Designing a minibinder for an Acinetobacter ArsR/SmtB transcription factor

The target is a metalloregulator of the ArsR/SmtB transcription factor family, from Acinetobacter.

Target sequence: MDQINFFKCLADQTRLDILMLIVKQGERCVCDLTASLDLSQPKISRHLALLRTSGVLQDCRQGQWIYYSLQADLPQ

Starting binder sequence: MKKLREALVNLIERFKEFLKNGDIDREEPERVFKEAFSSIGEDFSEFRPDFESRFSRAEDRREAAALAFSPFLLYLLRRFIKELKRR

Predicted structure:
């Protein structure tokens, strides 16, 4: 089940781009990702929600900003 | 860490190419993963997902490619996260 959700999440060009940016640069906020991918903020936020729900990413509040990073305990 | 990051990025890029092309040789994901393992000093022979079962169940080649890449990507991600935790 978790692997199926992980697979569905990774079968997308944009979500793979987001993953790659976080691997290359570390945690990123929506603004960083929007600028890097040249996509609207609602679209990026939607992809981030899918990545978080599937267990690929986690979020962390740092002040008034939310940063996304790799989930510490990836699903089996 | 630098080599592991590069291996992970390379695998992601190859996965994107397979998703875009929609056509896949069953052995291509294994070759890509073997290259990534070599860059981090590990032997692919210890990690052997069941490609035959995956390909025989997939309804199209794009789905088969994605199913073939997911366990390798997950393995490298876990290794990357483990290394981040050690630092």
């Amino acid at each position: 089940m978790d692997q199926i959700n992980f697979f569905k999440c990774l079968a997308d060009q944009t979500r793979l781009d987001i993953l790659m940016l976080i691997v290359k640069q570390g945690e990123r906020c929506v603004c960083d990702l929007t600028a890097s991918l040249d996509l609207s903020q609602p679209k990026i936020s939607r992809h981030l929600a899918l990545l978080r729900t599937s267990g690929v990413l986690q979020d962390c509040r740092q002040g008034q900003w939310i940063y996304y990073s790799l989930q510490a305990d990836l699903p089996q | 860490m630098k080599k592991l990051r590069e291996a992970l990025v390379n695998l992601i890029e190859r996965f994107k190419e397979f998703l875009k092309n929609g056509d896949i040789d069953r052995e291509e994901p294994e070759r890509v993963f073997k290259e990534a393992f070599s860059s981090i000093g590990e032997d692919f022979s210890e990690f052997r997902p069941d490609f035959e079962s995956r390909f025989s169940r997939a309804e199209d080649r794009r789905e088969a490619a994605a199913l073939a890449f997911s366990p390798f990507l997950l393995y490298l991600l876990r290794r990357f996260i483990k290394e981040l935790k050690r630092r």

All the structures and binding outcomes here are computed predictions, and none comes from an experiment.

1. With K to M at position 16, predicted recognition of the target is poorer than in the starting design. The binder's K16, in helix 1, lies against the target's Q13 and L16, makes a backbone hydrogen bond with that glutamine, and forms a salt bridge with the target's D17. Methionine keeps the packing but loses both polar interactions, which suggests that a long side chain is not enough here without the positive charge. The starting design stays the best so far.

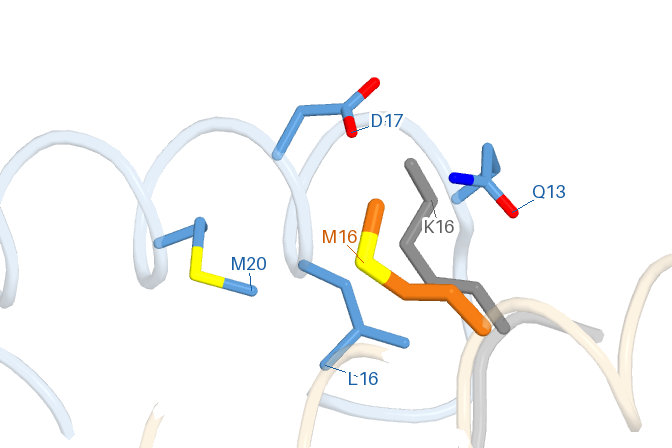
K to M at binder position 16 near the target's Q13, L16 and D17, with the old side chain in gray, the new one in orange and target residues in blue. Each close-up shows one of several predicted models, with close polar atoms joined by dashes; the description keeps to bonds found in a majority of the models.

2. In the variant with R to F at position 78, the modelled bond with the target is weaker than in the best design so far. The binder's R78, in helix 4, rests on the target's L74 and Q76 and hydrogen bonds to Q76 and the backbone of P75. Phenylalanine has no side-chain donors and only grazes the target's L74. This loop of the target seems better served by a flexible, polar side chain, and R78 stays.

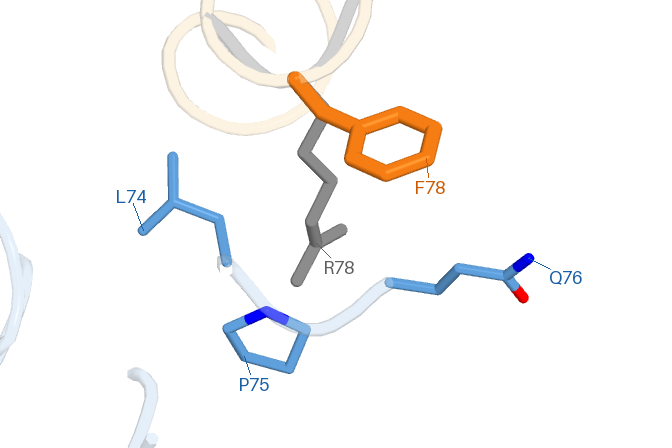
R to F at binder position 78, with the target's L74, P75 and Q76.

3. Together, L to M at position 8 and K to L at position 85 are predicted to reduce affinity. The binder's position 8, in helix 1, meets the target's V23 with either side chain, while position 85, in helix 4, only brushes the target's A72 before and after. The contacts don't explain the decline, and neither mutation can be singled out. Both are dropped.

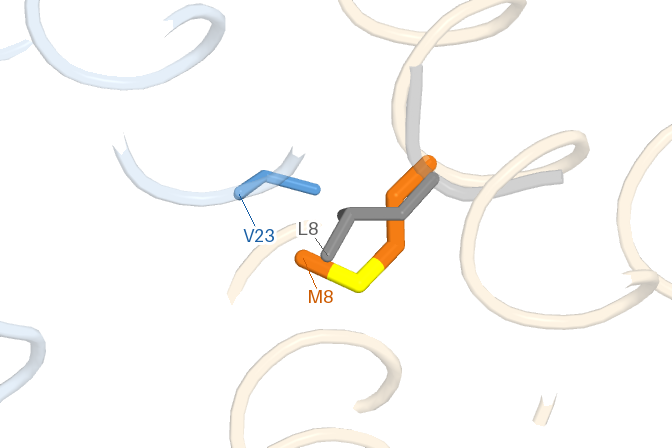
L to M at binder position 8, beside the target's V23.

4. For F to S at position 15, predicted affinity is essentially unaltered. The binder's F15, in helix 1, covers the target's L10 and L16, whereas the small serine hardly reaches that L16. Helix 4 adjusts, with the binder's A66 moving from the target's F7 to A11 and the binder's P71 picking up F7, though the binder's L77 loses the target's L74. The new contacts may offset the missing ring. With no clear gain, F15 is kept.

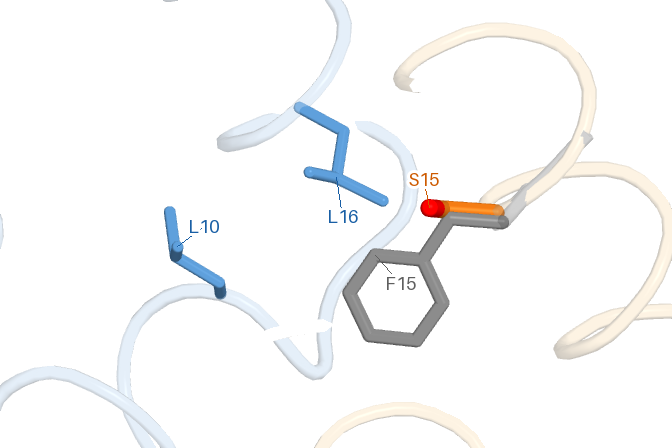
F to S at binder position 15, with the target's L10 and L16.

5. Changing I to V at position 81 makes little difference to computed binding. The binder's I81, in helix 4, touches the target's L70 and L74, and the shorter valine touches L70 and A72. The binder's E63 gains a salt bridge with the target's K8, while the binder's L77 loses the target's L74 and R78 loses its hydrogen bond to the target's P75. These shifts appear to cancel, and the starting design remains the best so far.

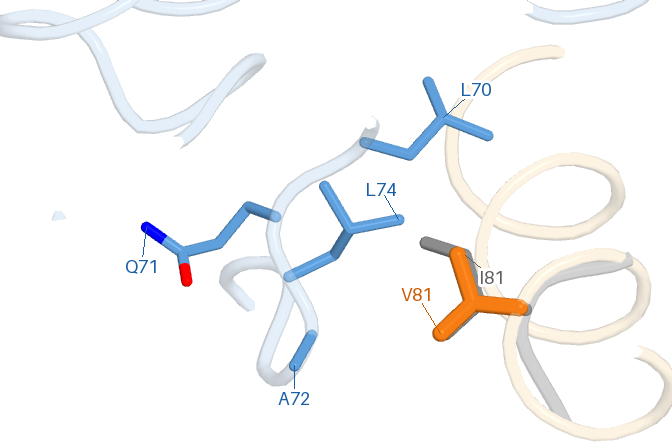
I to V at binder position 81, with the target's L70, A72 and L74.

6. With L to S at position 19 and R to Y at position 78, predicted recognition of the target is far poorer. The binder's L19, in helix 1, had rested on the target's A11, and R78 had hydrogen bonded to the target's P75 and Q76. The variant has no reliable bound structure, so its contacts can't be read. An aromatic ring at 78 was already unfavorable in variant 2, but the serine may contribute too. Neither is kept.

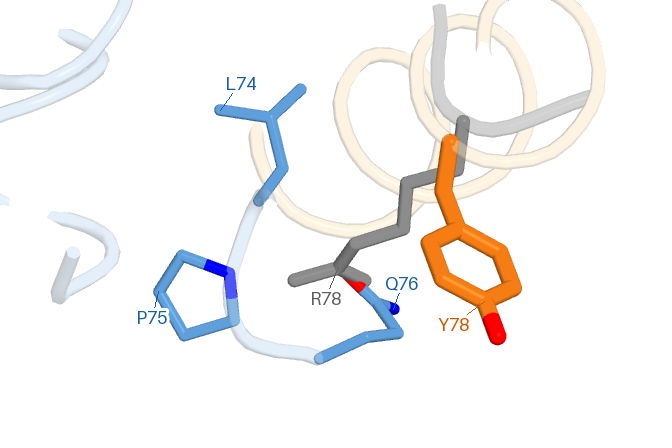
R to Y at binder position 78, with the target's L74, P75 and Q76.

7. With R to L at position 5 alone, the bond with the target is predicted to be much weaker. The binder's R5, in helix 1, lies against the target's V23 and hydrogen bonds to its backbone. Leucine cannot make that bond with its side chain, and it also lacks arginine's reach and charge. The complex can no longer be modelled with confidence, so the cause is uncertain, but R5 looks like an anchor and is retained.

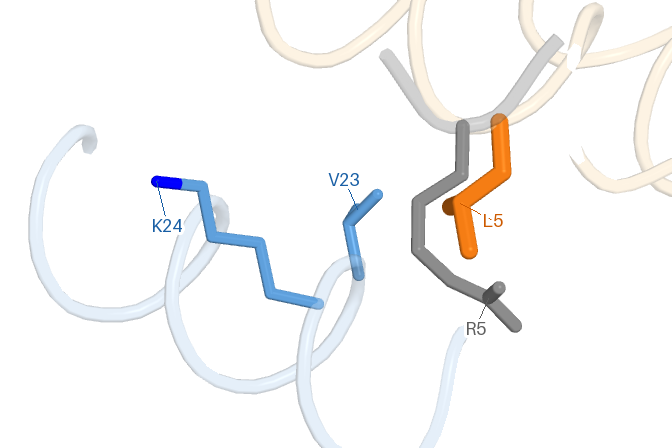
R to L at binder position 5, with the target's V23 and K24.

8. The mutation L to M at position 74 is about neutral for predicted affinity. The binder's L74, in helix 4, sits against the target's F6 and the target's own L74. Methionine keeps F6 and gives up the other contact. One hydrophobic side chain apparently stands in for another here, but without a benefit the leucine stays.

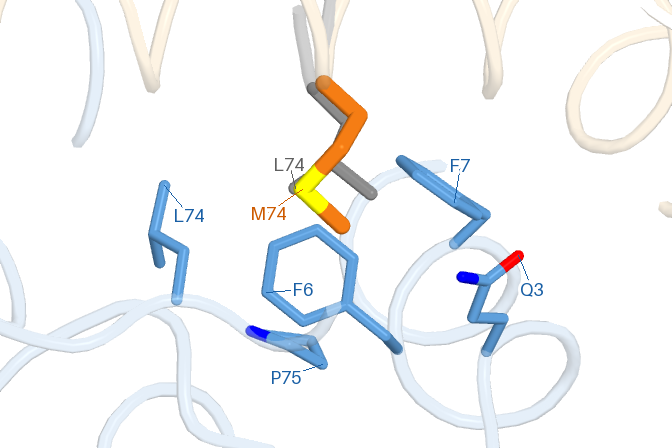
L to M at binder position 74, with the target's F6, F7, L74 and P75.

9. For F to Y at position 15 combined with K to E at position 16, predicted affinity is compromised. Tyrosine covers the target's L10 and L16 as phenylalanine did. Glutamate hydrogen bonds to the target's Q13, but it replaces the salt bridge to the target's D17 with a close approach between negative charges. Repulsion is a likely cause and fits variant 1, although the tyrosine's effect isn't isolated. Both mutations are set aside.

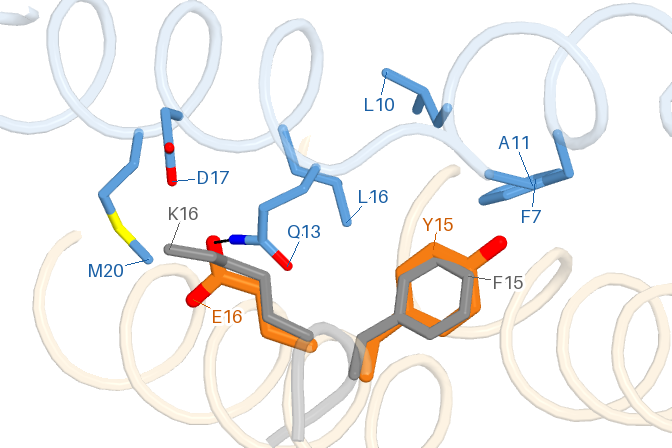
F to Y at binder position 15 and K to E at position 16, with the target's L10, Q13, L16 and D17.

10. Pairing R to L at position 5 with L to W at position 19 severely impairs modelled binding. The binder's L5 still touches the target's V23 but makes no hydrogen bond, and W19 meets the target's A11 as leucine did. Nearby, the binder's K16 loses its hold on the target's Q13, and the binder's I12 leaves the target's L16. The bulky tryptophan may disturb helix 1, but leucine at 5 caused a large drop alone and could account for this one. The starting design still stands.

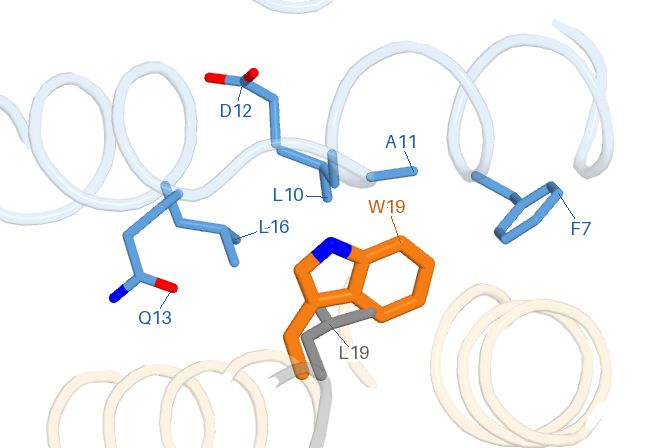
L to W at binder position 19, with the target's A11, D12 and Q13.

11. With K to E at position 16 and F to Y at position 80, the binder is expected to recognize the target less well. Glutamate hydrogen bonds to the backbone of the target's D17, yet again brings like charges together. In helix 4, the binder's Y80 keeps the target's L70 and trades F80's packing on the target's V23 for a hydrogen bond to its backbone. The effects can't be separated, but every variant that removes K16 has declined, pointing to the lost salt bridge. Neither mutation is carried forward.

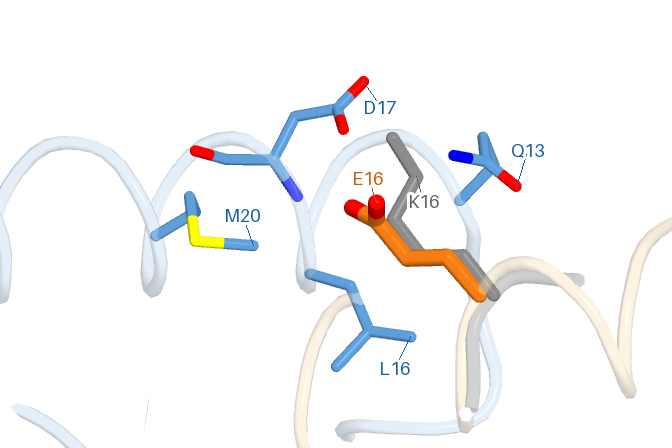
K to E at binder position 16, with the target's Q13, L16 and D17.

12. In the variant with E to L at position 13 and I to N at position 81, the computed bond with the target is stronger. In helix 1, leucine replaces a charged side chain against the target's M20, plausibly a better match for that nonpolar surface. The binder's N81 keeps the target's L70, lets go of the target's L74, and adds a hydrogen bond to the backbone of the target's Q71. Elsewhere, the binder's R5 gains the target's K24 and the binder's F15 and L19 reach the target's F7, while R78's bond to the target's P75 is among the contacts lost. Either mutation or both could be responsible, and the pair becomes the best design so far.

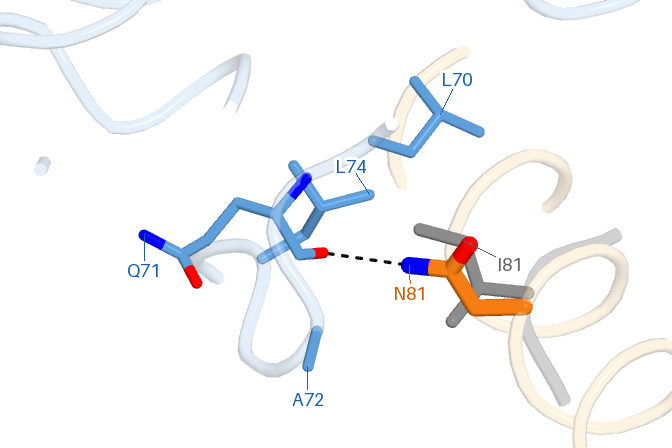
I to N at binder position 81, with the target's L70, Q71 and L74.

13. Added to that design, A to M at position 66 enhances predicted affinity. The binder's A66, in helix 4, touches the target's F7, and the longer methionine extends across both F7 and K8. The binder's F15 and L19 leave the target's F7 as the binder's P71 takes it up, and F15 returns to the target's L10. Methionine probably fills space that alanine left open. M66 joins L13 and N81 in the best design so far.

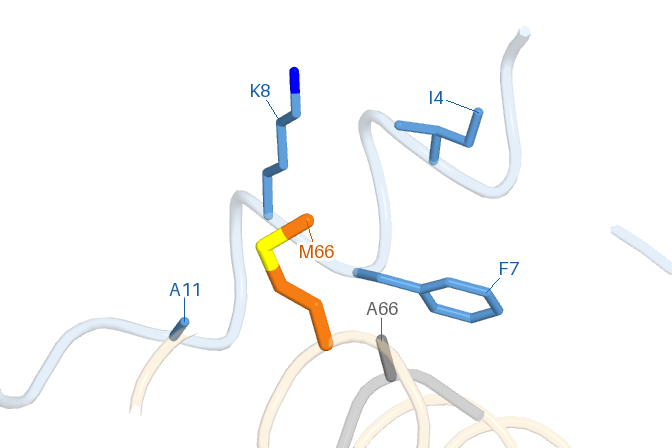
A to M at binder position 66, with the target's F7, K8 and A11.

14. For S to T at position 70, computed affinity falls relative to the best design so far. In that design, the binder's S70, in helix 4, touches the target's F7 and hydrogen bonds to its backbone. Threonine keeps the contact but loses the bond despite having a hydroxyl, and the binder's P71 also leaves F7. The extra methyl group may crowd a tight spot, so serine stays.

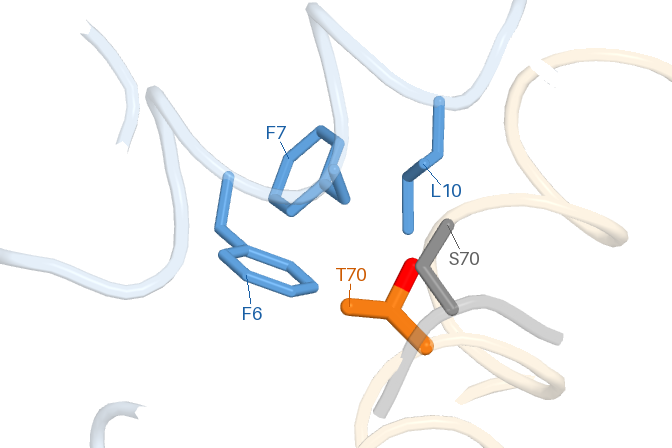
S to T at binder position 70, with the target's F6, F7 and L10.

15. Combining R to Q at position 5 with L to M at position 74 impairs predicted binding. Glutamine hydrogen bonds to the backbone of the target's V23 and K24 but lacks arginine's packing against them. Methionine keeps the target's F6 and P75 and gains Q76, while losing the target's F7 and L74. It was neutral in variant 8, which casts suspicion on the glutamine, although the surrounding design has since changed. Hydrogen bonding alone may not be enough at position 5. Both mutations are dropped.

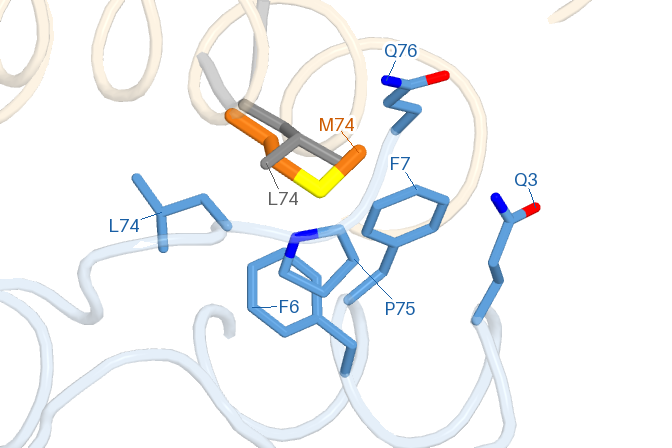
L to M at binder position 74, with the target's F6, F7, L74, P75 and Q76.

16. With P to M at position 71, modelled recognition of the target is poorer than in the best design so far. The binder's P71, in helix 4, sits against the target's F7, which methionine only skims. The binder's M66 also loses F7 and gains the target's A11, although the binder's L67 picks up F7. Proline's compact ring, or the local backbone shape it imposes, seems to suit this site, and it is kept.

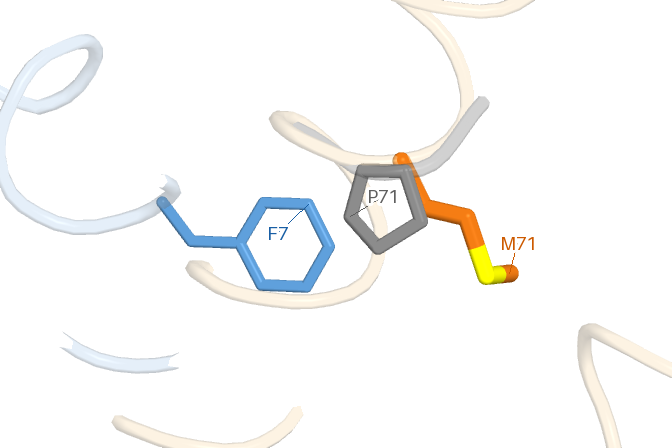
P to M at binder position 71, beside the target's F7.

The best design overall is variant 13, which carries E to L at position 13, A to M at position 66 and I to N at position 81. It is predicted to bind better than the starting design, and its interface is modelled with confidence.

Final binder sequence: MKKLREALVNLILRFKEFLKNGDIDREEPERVFKEAFSSIGEDFSEFRPDFESRFSRAEDRREAAMLAFSPFLLYLLRRFNKELKRR

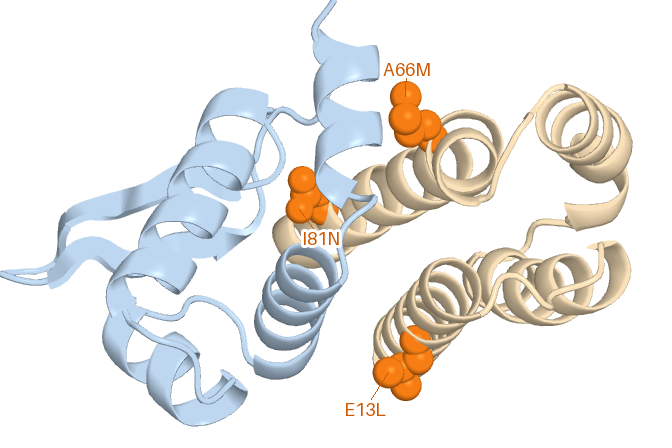
The whole final complex, with the target in pale blue, the binder in pale orange and the side chains that differ from the start as orange spheres.

For this target, the predictions favor a hydrophobic face on the binder's helices 1 and 4, supported by well-placed polar groups. In helix 1, they favor arginine at position 5, which both packs on the target's V23 and bonds to its backbone, and lysine at 16, opposite the target's D17. Between them, the binder's L8, V9, I12 and L13 cover the target's L16, L19, M20 and V23. Position 15 appears more forgiving.

In helix 4, the predictions favor a close fit around the target's F7, with a long nonpolar methionine at 66, a small hydrogen-bonding serine at 70 and proline at 71. Leucine at 74 meets the target's F6, and the binder's L77 and F80 cover the target's L70. Arginine at 78 and asparagine at 81 bond to the backbone of the target's P75 and Q71 in the final model, though N81 was only tried together with L13. The changes that the predictions argue against are leucine at 5, a neutral or negative side chain at 16, an aromatic ring at 78, and added bulk at 70 or 71.